Minibinder variants against a Gluconobacter japonicus cupin

A valine in a largely nonpolar loop, with an isoleucine shortly before it and two leucines just after, marks this site on a cupin domain-containing protein from Gluconobacter japonicus. The binder is a helical minibinder of 84 residues. All structures, and the effect of every sequence change, are computed predictions rather than measurements.

Target sequence: MSLRYGIFTLLFAPGLAAAQVVHPEHVPAMYPAPGSTLQEFVGIGSVLLSTHQSIALFTLAPGTAYPESYNKASEEIYLIHSGKGMVWLGDDKSSVQAGDIVRISPRLRHHIAAAEDSSLTFYAISAPPFTANDYVQTQRH

Starting binder: GLEEVEKAIQRFGKAIAEVIRKNPNKDELRKILEDMKKVVEEGKKEVEKMEPDSEEAEKLKYALEDLELMYKNVSEYTSELPNS

In silico complex, binder last:
């Protein structure tokens, strides 16, 4: 009978500084709504924990609109990474394309859609961090 | 396998967020950390049995790196909480 004590472990050695880099292409996607993907990088319950802000990446398939919502407390920024589409900020709509920046005040109804002929990929940054309790999906009329 | 680790990342993320949302608690976060550590350790053993440079092994390594980052970040946050 052999007793084997696996050496389990410098994986979690105390006192080693870890790199704080996440590679977006390695983070699994989630599917929060039809035609959309979401990857969470920074925030509460994300790969990189922060209680100060959150960062996620959304991709919308061509012709996809993400559901309308508002945040009770958080300010949200969209940084448009690639593609083109439209954003609604309350009743105002604007086209968006790669490089554009959108600011969304707390409690402002908003939604965003990819153009019919293009996907749309954008970072969503929230401060304070996104939480499900802060998020309110609304119905459009 | 990869799917198991990917699902674990989502499950741990939701559990961590719920604990922090309600009332940050060292004991609850430590229980989650122990479970995360087990998943990482088992996953690394699994990688050791795979072809070293395979696409499958590489993807599993990346998912485990993400979970390990998550572990380290939560561990740091937890260590700064008061005992109560």

At the start, binder helix 1 lays E6 on target P28, Q10 on target M30, and A17 and I20 on target I44. Binder helix 3 gathers D66, L69 and M70 around that valine, target V47, while its N73 and Y77 lie by the neighboring leucines. Each mutant is made from, and compared with, the incumbent, the best design up to that point. All mutations are in the binder.

Versus the starting design, R21P with K37Y is predicted to bind far better. In the loop after binder helix 1, R21 only grazes target N133, whereas proline rests against target I44. Binder position 37, in helix 2, merely brushes target F12 before and after. Binder N73 also trades its packing on target L48 and L49 for a hydrogen bond to the backbone of target V47. A compact nonpolar ring plausibly suits the isoleucine, though this pair does not separate the two mutations. Both are carried forward.

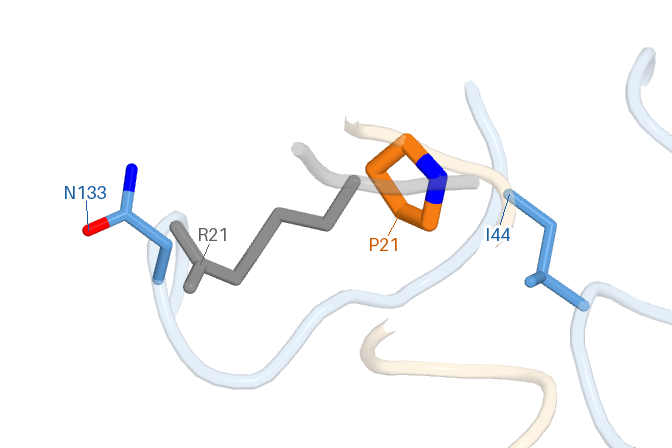
R21P near target I44 and N133, with the old side chain gray, the new one orange and target residues blue. Only one of the repeated predictions is pictured each time, with dashes for its possible hydrogen bonds; the text counts only contacts that most of the models share.

In the A17Q mutant, predicted recognition of the target is about the same. The helix 1 alanine lies against target I44, and glutamine keeps that contact while hydrogen bonding to the backbone of target I44 and F130. The new bonds may only repay the cost of taking an amide out of water. The incumbent keeps A17.

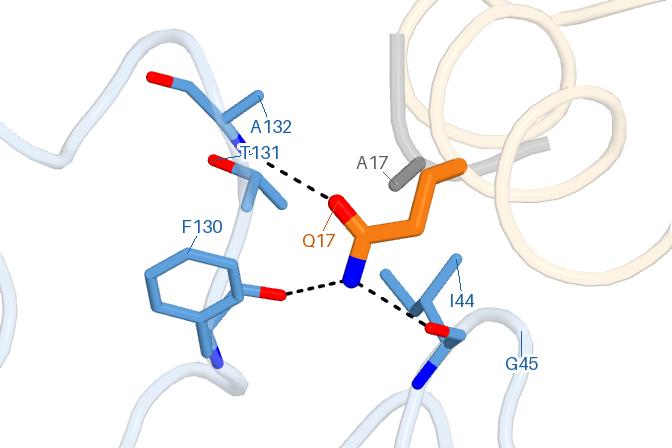
A17Q with target I44, G45 and F130.

In the N73E mutant, the binder's modelled hold on the target is weaker. The helix 3 asparagine hydrogen bonds to target Q20 and the backbone of target V47. Glutamate instead leans on target L48 and bonds to the backbone of target L49. A longer, charged side chain is probably harder to accommodate beside these leucines, and the mutation is dropped.

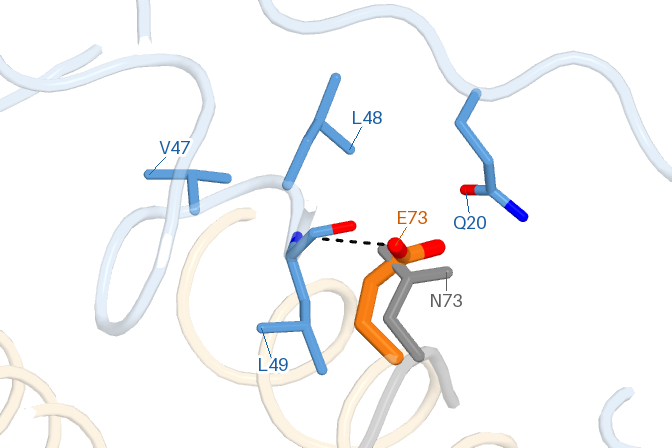
N73E among target Q20, V47, L48 and L49.

Modeling suggests that, with D66Y, the binder roughly retains its affinity for the target. The helix 3 aspartate touches target V47. Tyrosine also reaches target V27 and P28 and hydrogen bonds to the backbone of target E40, but the binder moves in the site, which may offset the extra contact. D66 stays.

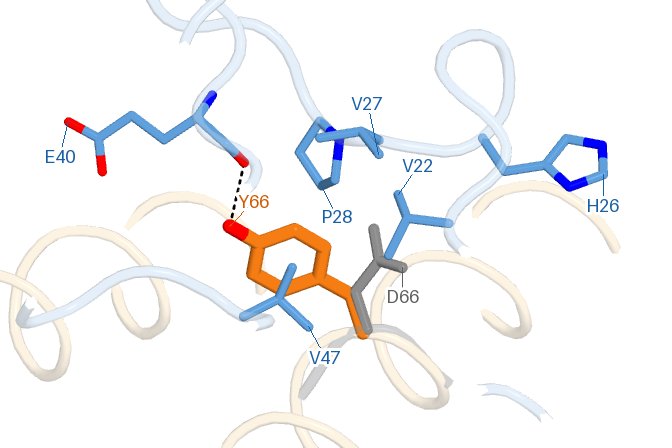
D66Y with target V27, P28, E40 and V47.

N73W with E76L is predicted to destabilize the complex greatly. In the incumbent, N73 bonds to target Q20 and V47, while binder E76, further along helix 3, has no lasting partner. The mutant cannot be placed reliably, so its contacts are unknown. Crowding by tryptophan is a reasonable guess, but the leucine may contribute. Neither is kept.

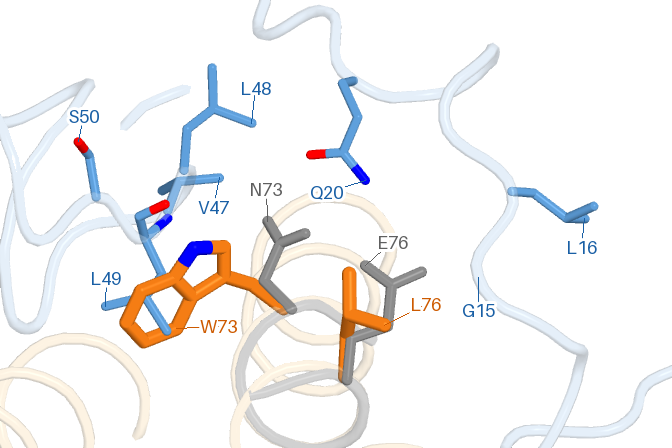
N73W and E76L, laid onto the incumbent's pose, near target Q20, V47, L48 and L49.

Versus the incumbent, I20T with K44T is predicted to bind worse. Binder I20, in helix 1, spans target I44 and L49, but threonine reaches only the isoleucine, and binder P21 loses its contact there. Binder position 44, in helix 2, just skims the target's N-terminal stretch in either form. Thinner nonpolar cover at position 20 seems the likelier cause, although it is not isolated. Both are discarded.

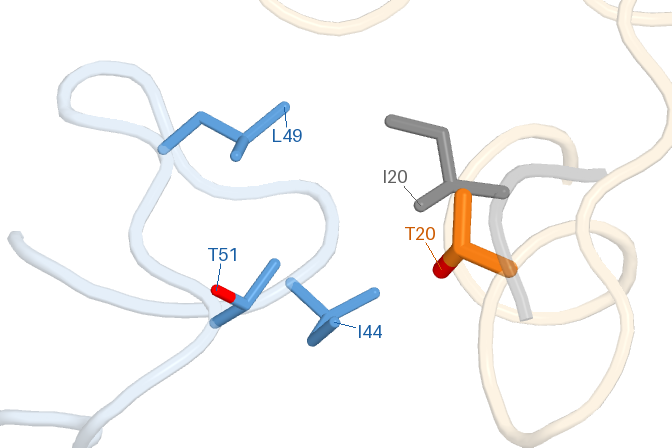
I20T beside target I44, L49 and T51.

In the mutant combining M70S and E76G, computed recognition of the target is far poorer. Binder M70 had rested on target V47, whereas E76 had no regular contact, and no trustworthy arrangement emerges for the mutant. Serine removes a nonpolar side chain from the interface and glycine can loosen helix 3, so either could be responsible. The incumbent stands.

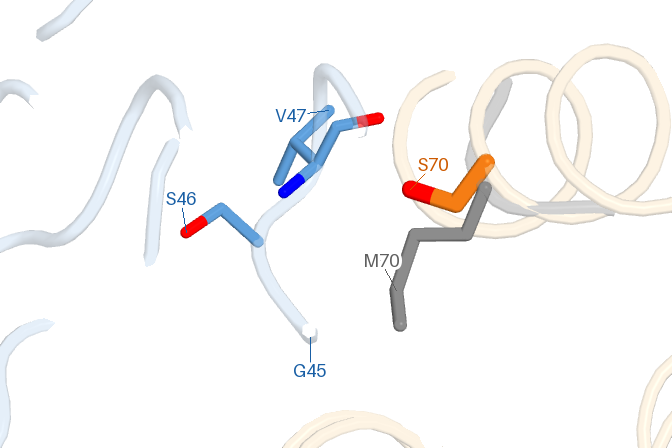
M70S, laid onto the incumbent's pose, with target G45, S46 and V47.

With E68T and Y77T, the binder's predicted hold on the target is much weaker. Beforehand, binder E68 lies against target L11 and binder Y77 against target L49; afterward, the placement is too uncertain to read. Threonine lacks tyrosine's reach, and two new beta-branched residues may also strain helix 3. Neither mutation goes forward.

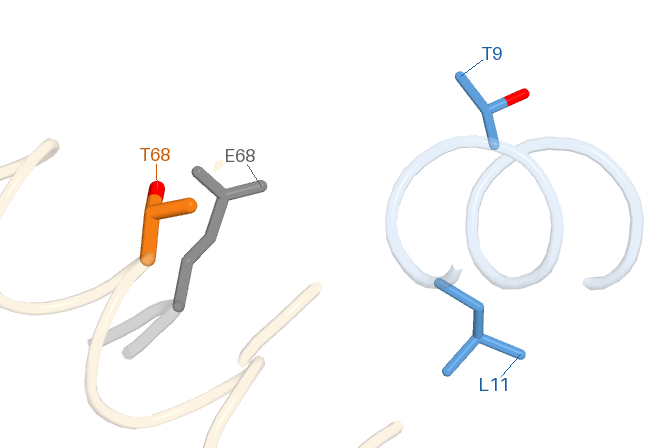
E68T near target T9 and L11.

Modeling suggests that P21K costs the binder much of its affinity. Proline sits on target I44, while lysine turns to target N133, much as the original arginine did. Binder I16, D66 and E68 lose their respective contacts with target G45, V47 and L11, though binder L69 and N73 gain some packing. This single mutation supports a role for the proline itself, perhaps by covering the isoleucine and stiffening the binder's loop. P21 remains.

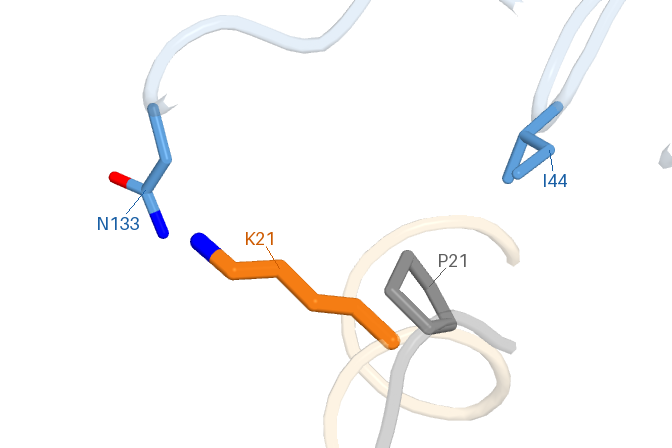
P21K with target I44 and N133.

G13Q with L69V strongly destabilizes the modelled complex. In helix 1, glutamine presses on target G45, which glycine hardly reached. In helix 3, valine keeps leucine's contact with target V47 but gives up target L48. The binder shifts, gaining contacts at target L49 and T51 while its A17, D66 and E68 lose theirs. Added bulk at 13, shorter reach at 69, or both may be to blame, and the pair is dropped.

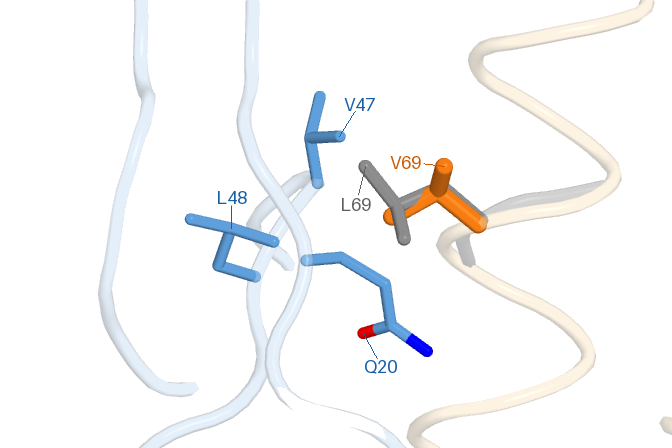
L69V with target Q20, V47 and L48, the old binder laid onto the new pose.

Versus the incumbent, Y37F with E76N is expected to bind about equally well. Binder Y37 only brushes target F12, and neither phenylalanine nor either residue at 76 has a persistent partner. The binder resettles, with N73 exchanging its bond to target V47 for packing on target L48 and L49. The tyrosine hydroxyl appears dispensable, but the incumbent is retained.

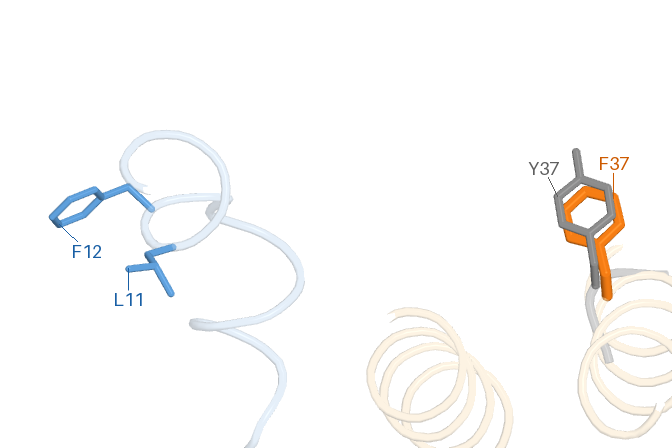
Y37F near target L11 and F12.

In the L69E mutant, predicted recognition of the target is far poorer. Leucine nestles against target V47 and L48. Glutamate still touches both and adds a hydrogen bond to target Q20, as the binder shifts and picks up contacts at target H23, H26 and P28. These probably cannot pay for holding a carboxylate against two nonpolar side chains. L69 stays.

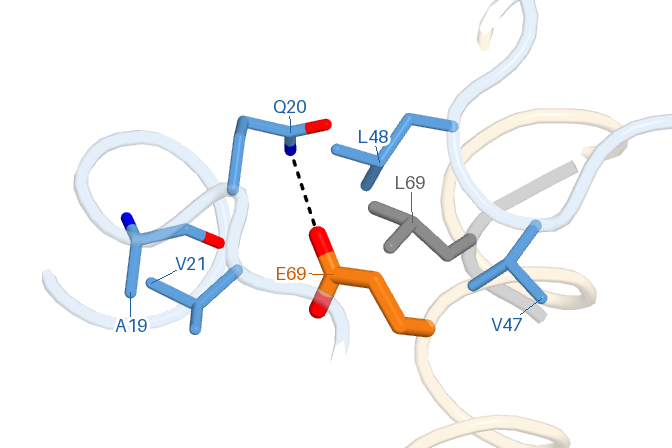
L69E among target Q20, V47 and L48.

With N73G and E76V, the binder's modelled hold on the target is stronger. Glycine gives up asparagine's hydrogen bonds to target Q20 and V47 and scarcely meets target L49, while position 76 still has no stable contact. The binder repositions so that its M70 forms a backbone-to-backbone hydrogen bond with target V47, its L69 reaches target V22 and its Y77 meets target T51. Removing the side chain at 73 may let helix 3 settle closer, though valine's share is unknown. Both mutations join the incumbent.

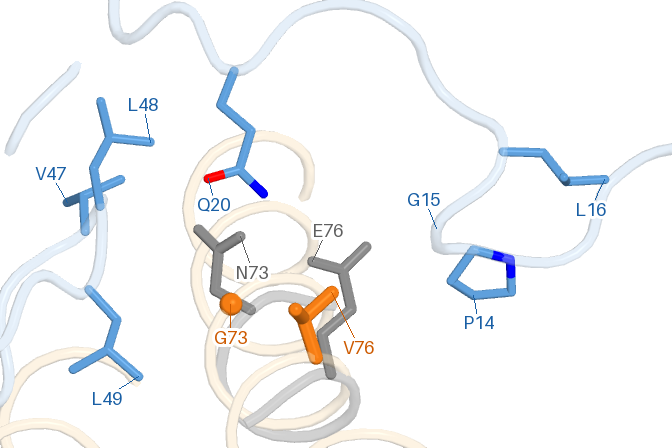
N73G and E76V with target Q20, V47, L48 and L49.

Modeling suggests that, with L69K and Y71R, the binder keeps about the same affinity. Binder L69 now contacts target Q20, V22, V47 and L48. Lysine keeps all but V22 and hydrogen bonds to the backbone of target V21. Binder position 71 has no consistent partner either way. Lysine's long carbon stem may stand in for leucine while carrying its charge farther out than glutamate can. The incumbent is unchanged.

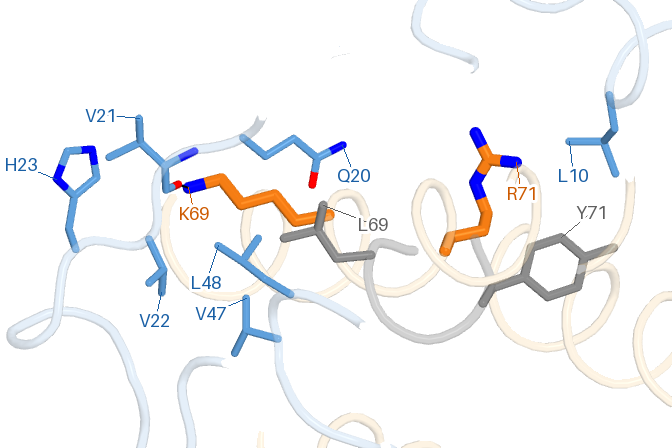
L69K and Y71R with target Q20, V21, V22, V47 and L48.

Versus the incumbent, L69F with V74I is predicted to bind far worse. Phenylalanine stays on target Q20, V47 and L48 but swaps target V22 for A19, and binder position 74 only grazes target L49 in both forms. Helix 1 gains contacts at target P28 and A29, while binder P21 leaves target I44. Extra bulk on helix 3, from either mutation, may disturb the fit across the site. Neither is adopted.

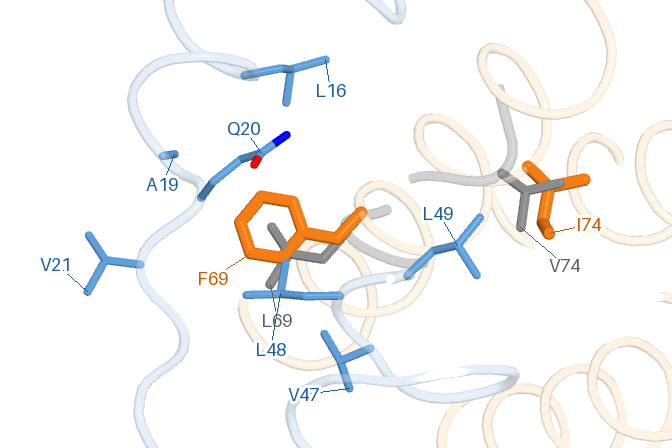
L69F and V74I with target A19, Q20, V47, L48 and L49.

In the mutant carrying I20F and L69M, computed recognition of the target is much poorer. Phenylalanine touches target I44 and L49 as isoleucine did, and methionine keeps leucine's partners except target Q20. However, the binder moves, and both its A17 and P21 come off target I44. The larger ring may prop that end of helix 1 away, but methionine cannot be excluded. Both are set aside.

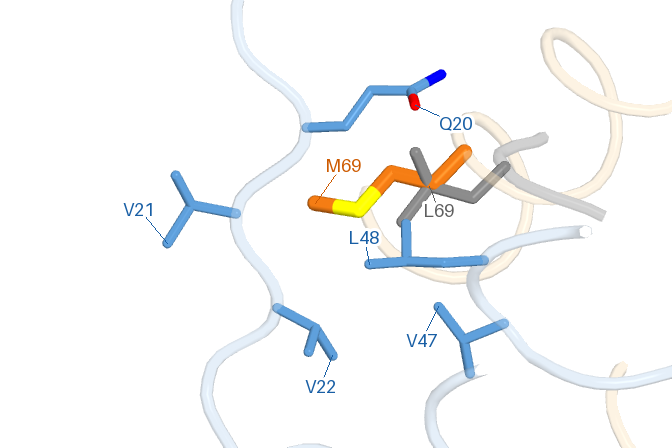
L69M with target Q20, V22, V47 and L48.

D66W with G73F is predicted to destabilize the complex severely. In the incumbent, D66 lies on target V47 and G73 just skirts target L49; the mutant yields no dependable placement. Tyrosine was tolerated at 66 in an earlier incumbent, whereas every mutant that enlarges residue 73 fares worse. That casts suspicion on phenylalanine without clearing tryptophan, and neither is kept.

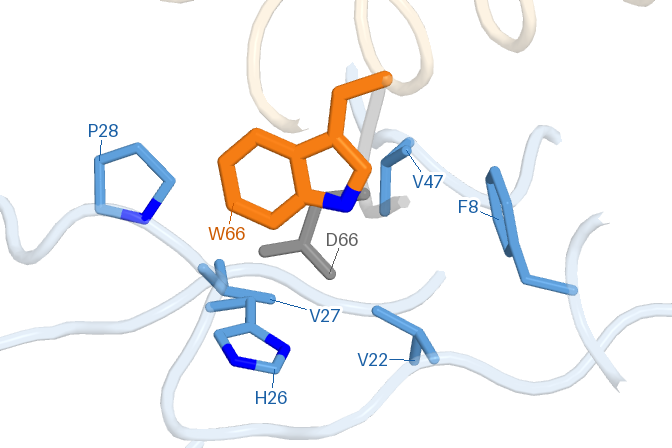
D66W near target V22, H26, P28 and V47.

With D66S, the binder's predicted hold on the target is stronger. Serine touches target V47 just as aspartate did, and the new contacts lie elsewhere: binder I9 meets target P28, and binder E65 rests against and hydrogen bonds to target H26. A smaller, uncharged residue may let these neighbors approach. Losing the charge alone may not suffice, since tyrosine brought no gain. D66S is carried forward.

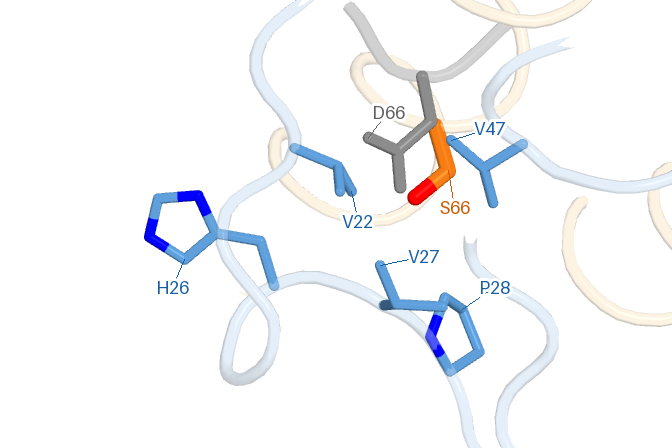
D66S with target H26, P28 and V47.

The best design overall carries R21P, K37Y, D66S, N73G and E76V. It is predicted to bind far better than the start, and its interface is modelled with confidence.

Final binder: GLEEVEKAIQRFGKAIAEVIPKNPNKDELRKILEDMYKVVEEGKKEVEKMEPDSEEAEKLKYALESLELMYKGVSVYTSELPNS

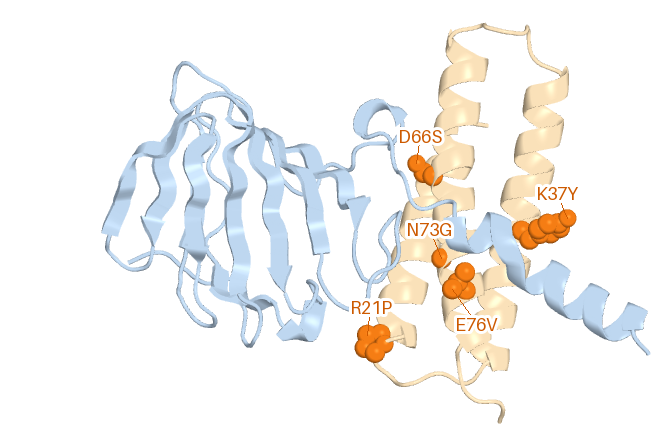
The final complex, with the target pale blue, the binder pale orange and side chains that differ from the start as orange spheres.

The predictions favor a binder that closely covers the target loop from I44 to L49 with mostly nonpolar side chains. Target I44 takes a compact cluster of binder A17, I20 and P21, with glutamine tolerated at 17. Target V47 and L48 take binder L69, while binder M70 adds packing and a backbone hydrogen bond at the valine, and binder Y77 covers target L49. Small residues are preferred alongside: serine at binder 66 and, as tested together with V76, glycine at 73. At the edge, binder E6, I9 and Q10 meet target P28 and M30, and binder Y62 and E65 engage target H26.

The predictions disfavor lysine at binder 21 and glutamate at 69 or 73. Paired mutations also caution, less specifically, against aromatic rings at binder 20, 69 or 73 and against shrinking I20, L69, M70 or Y77. Extra hydrogen bonds alone do not ensure a predicted gain; a close fit on the target's nonpolar loop appears to matter more.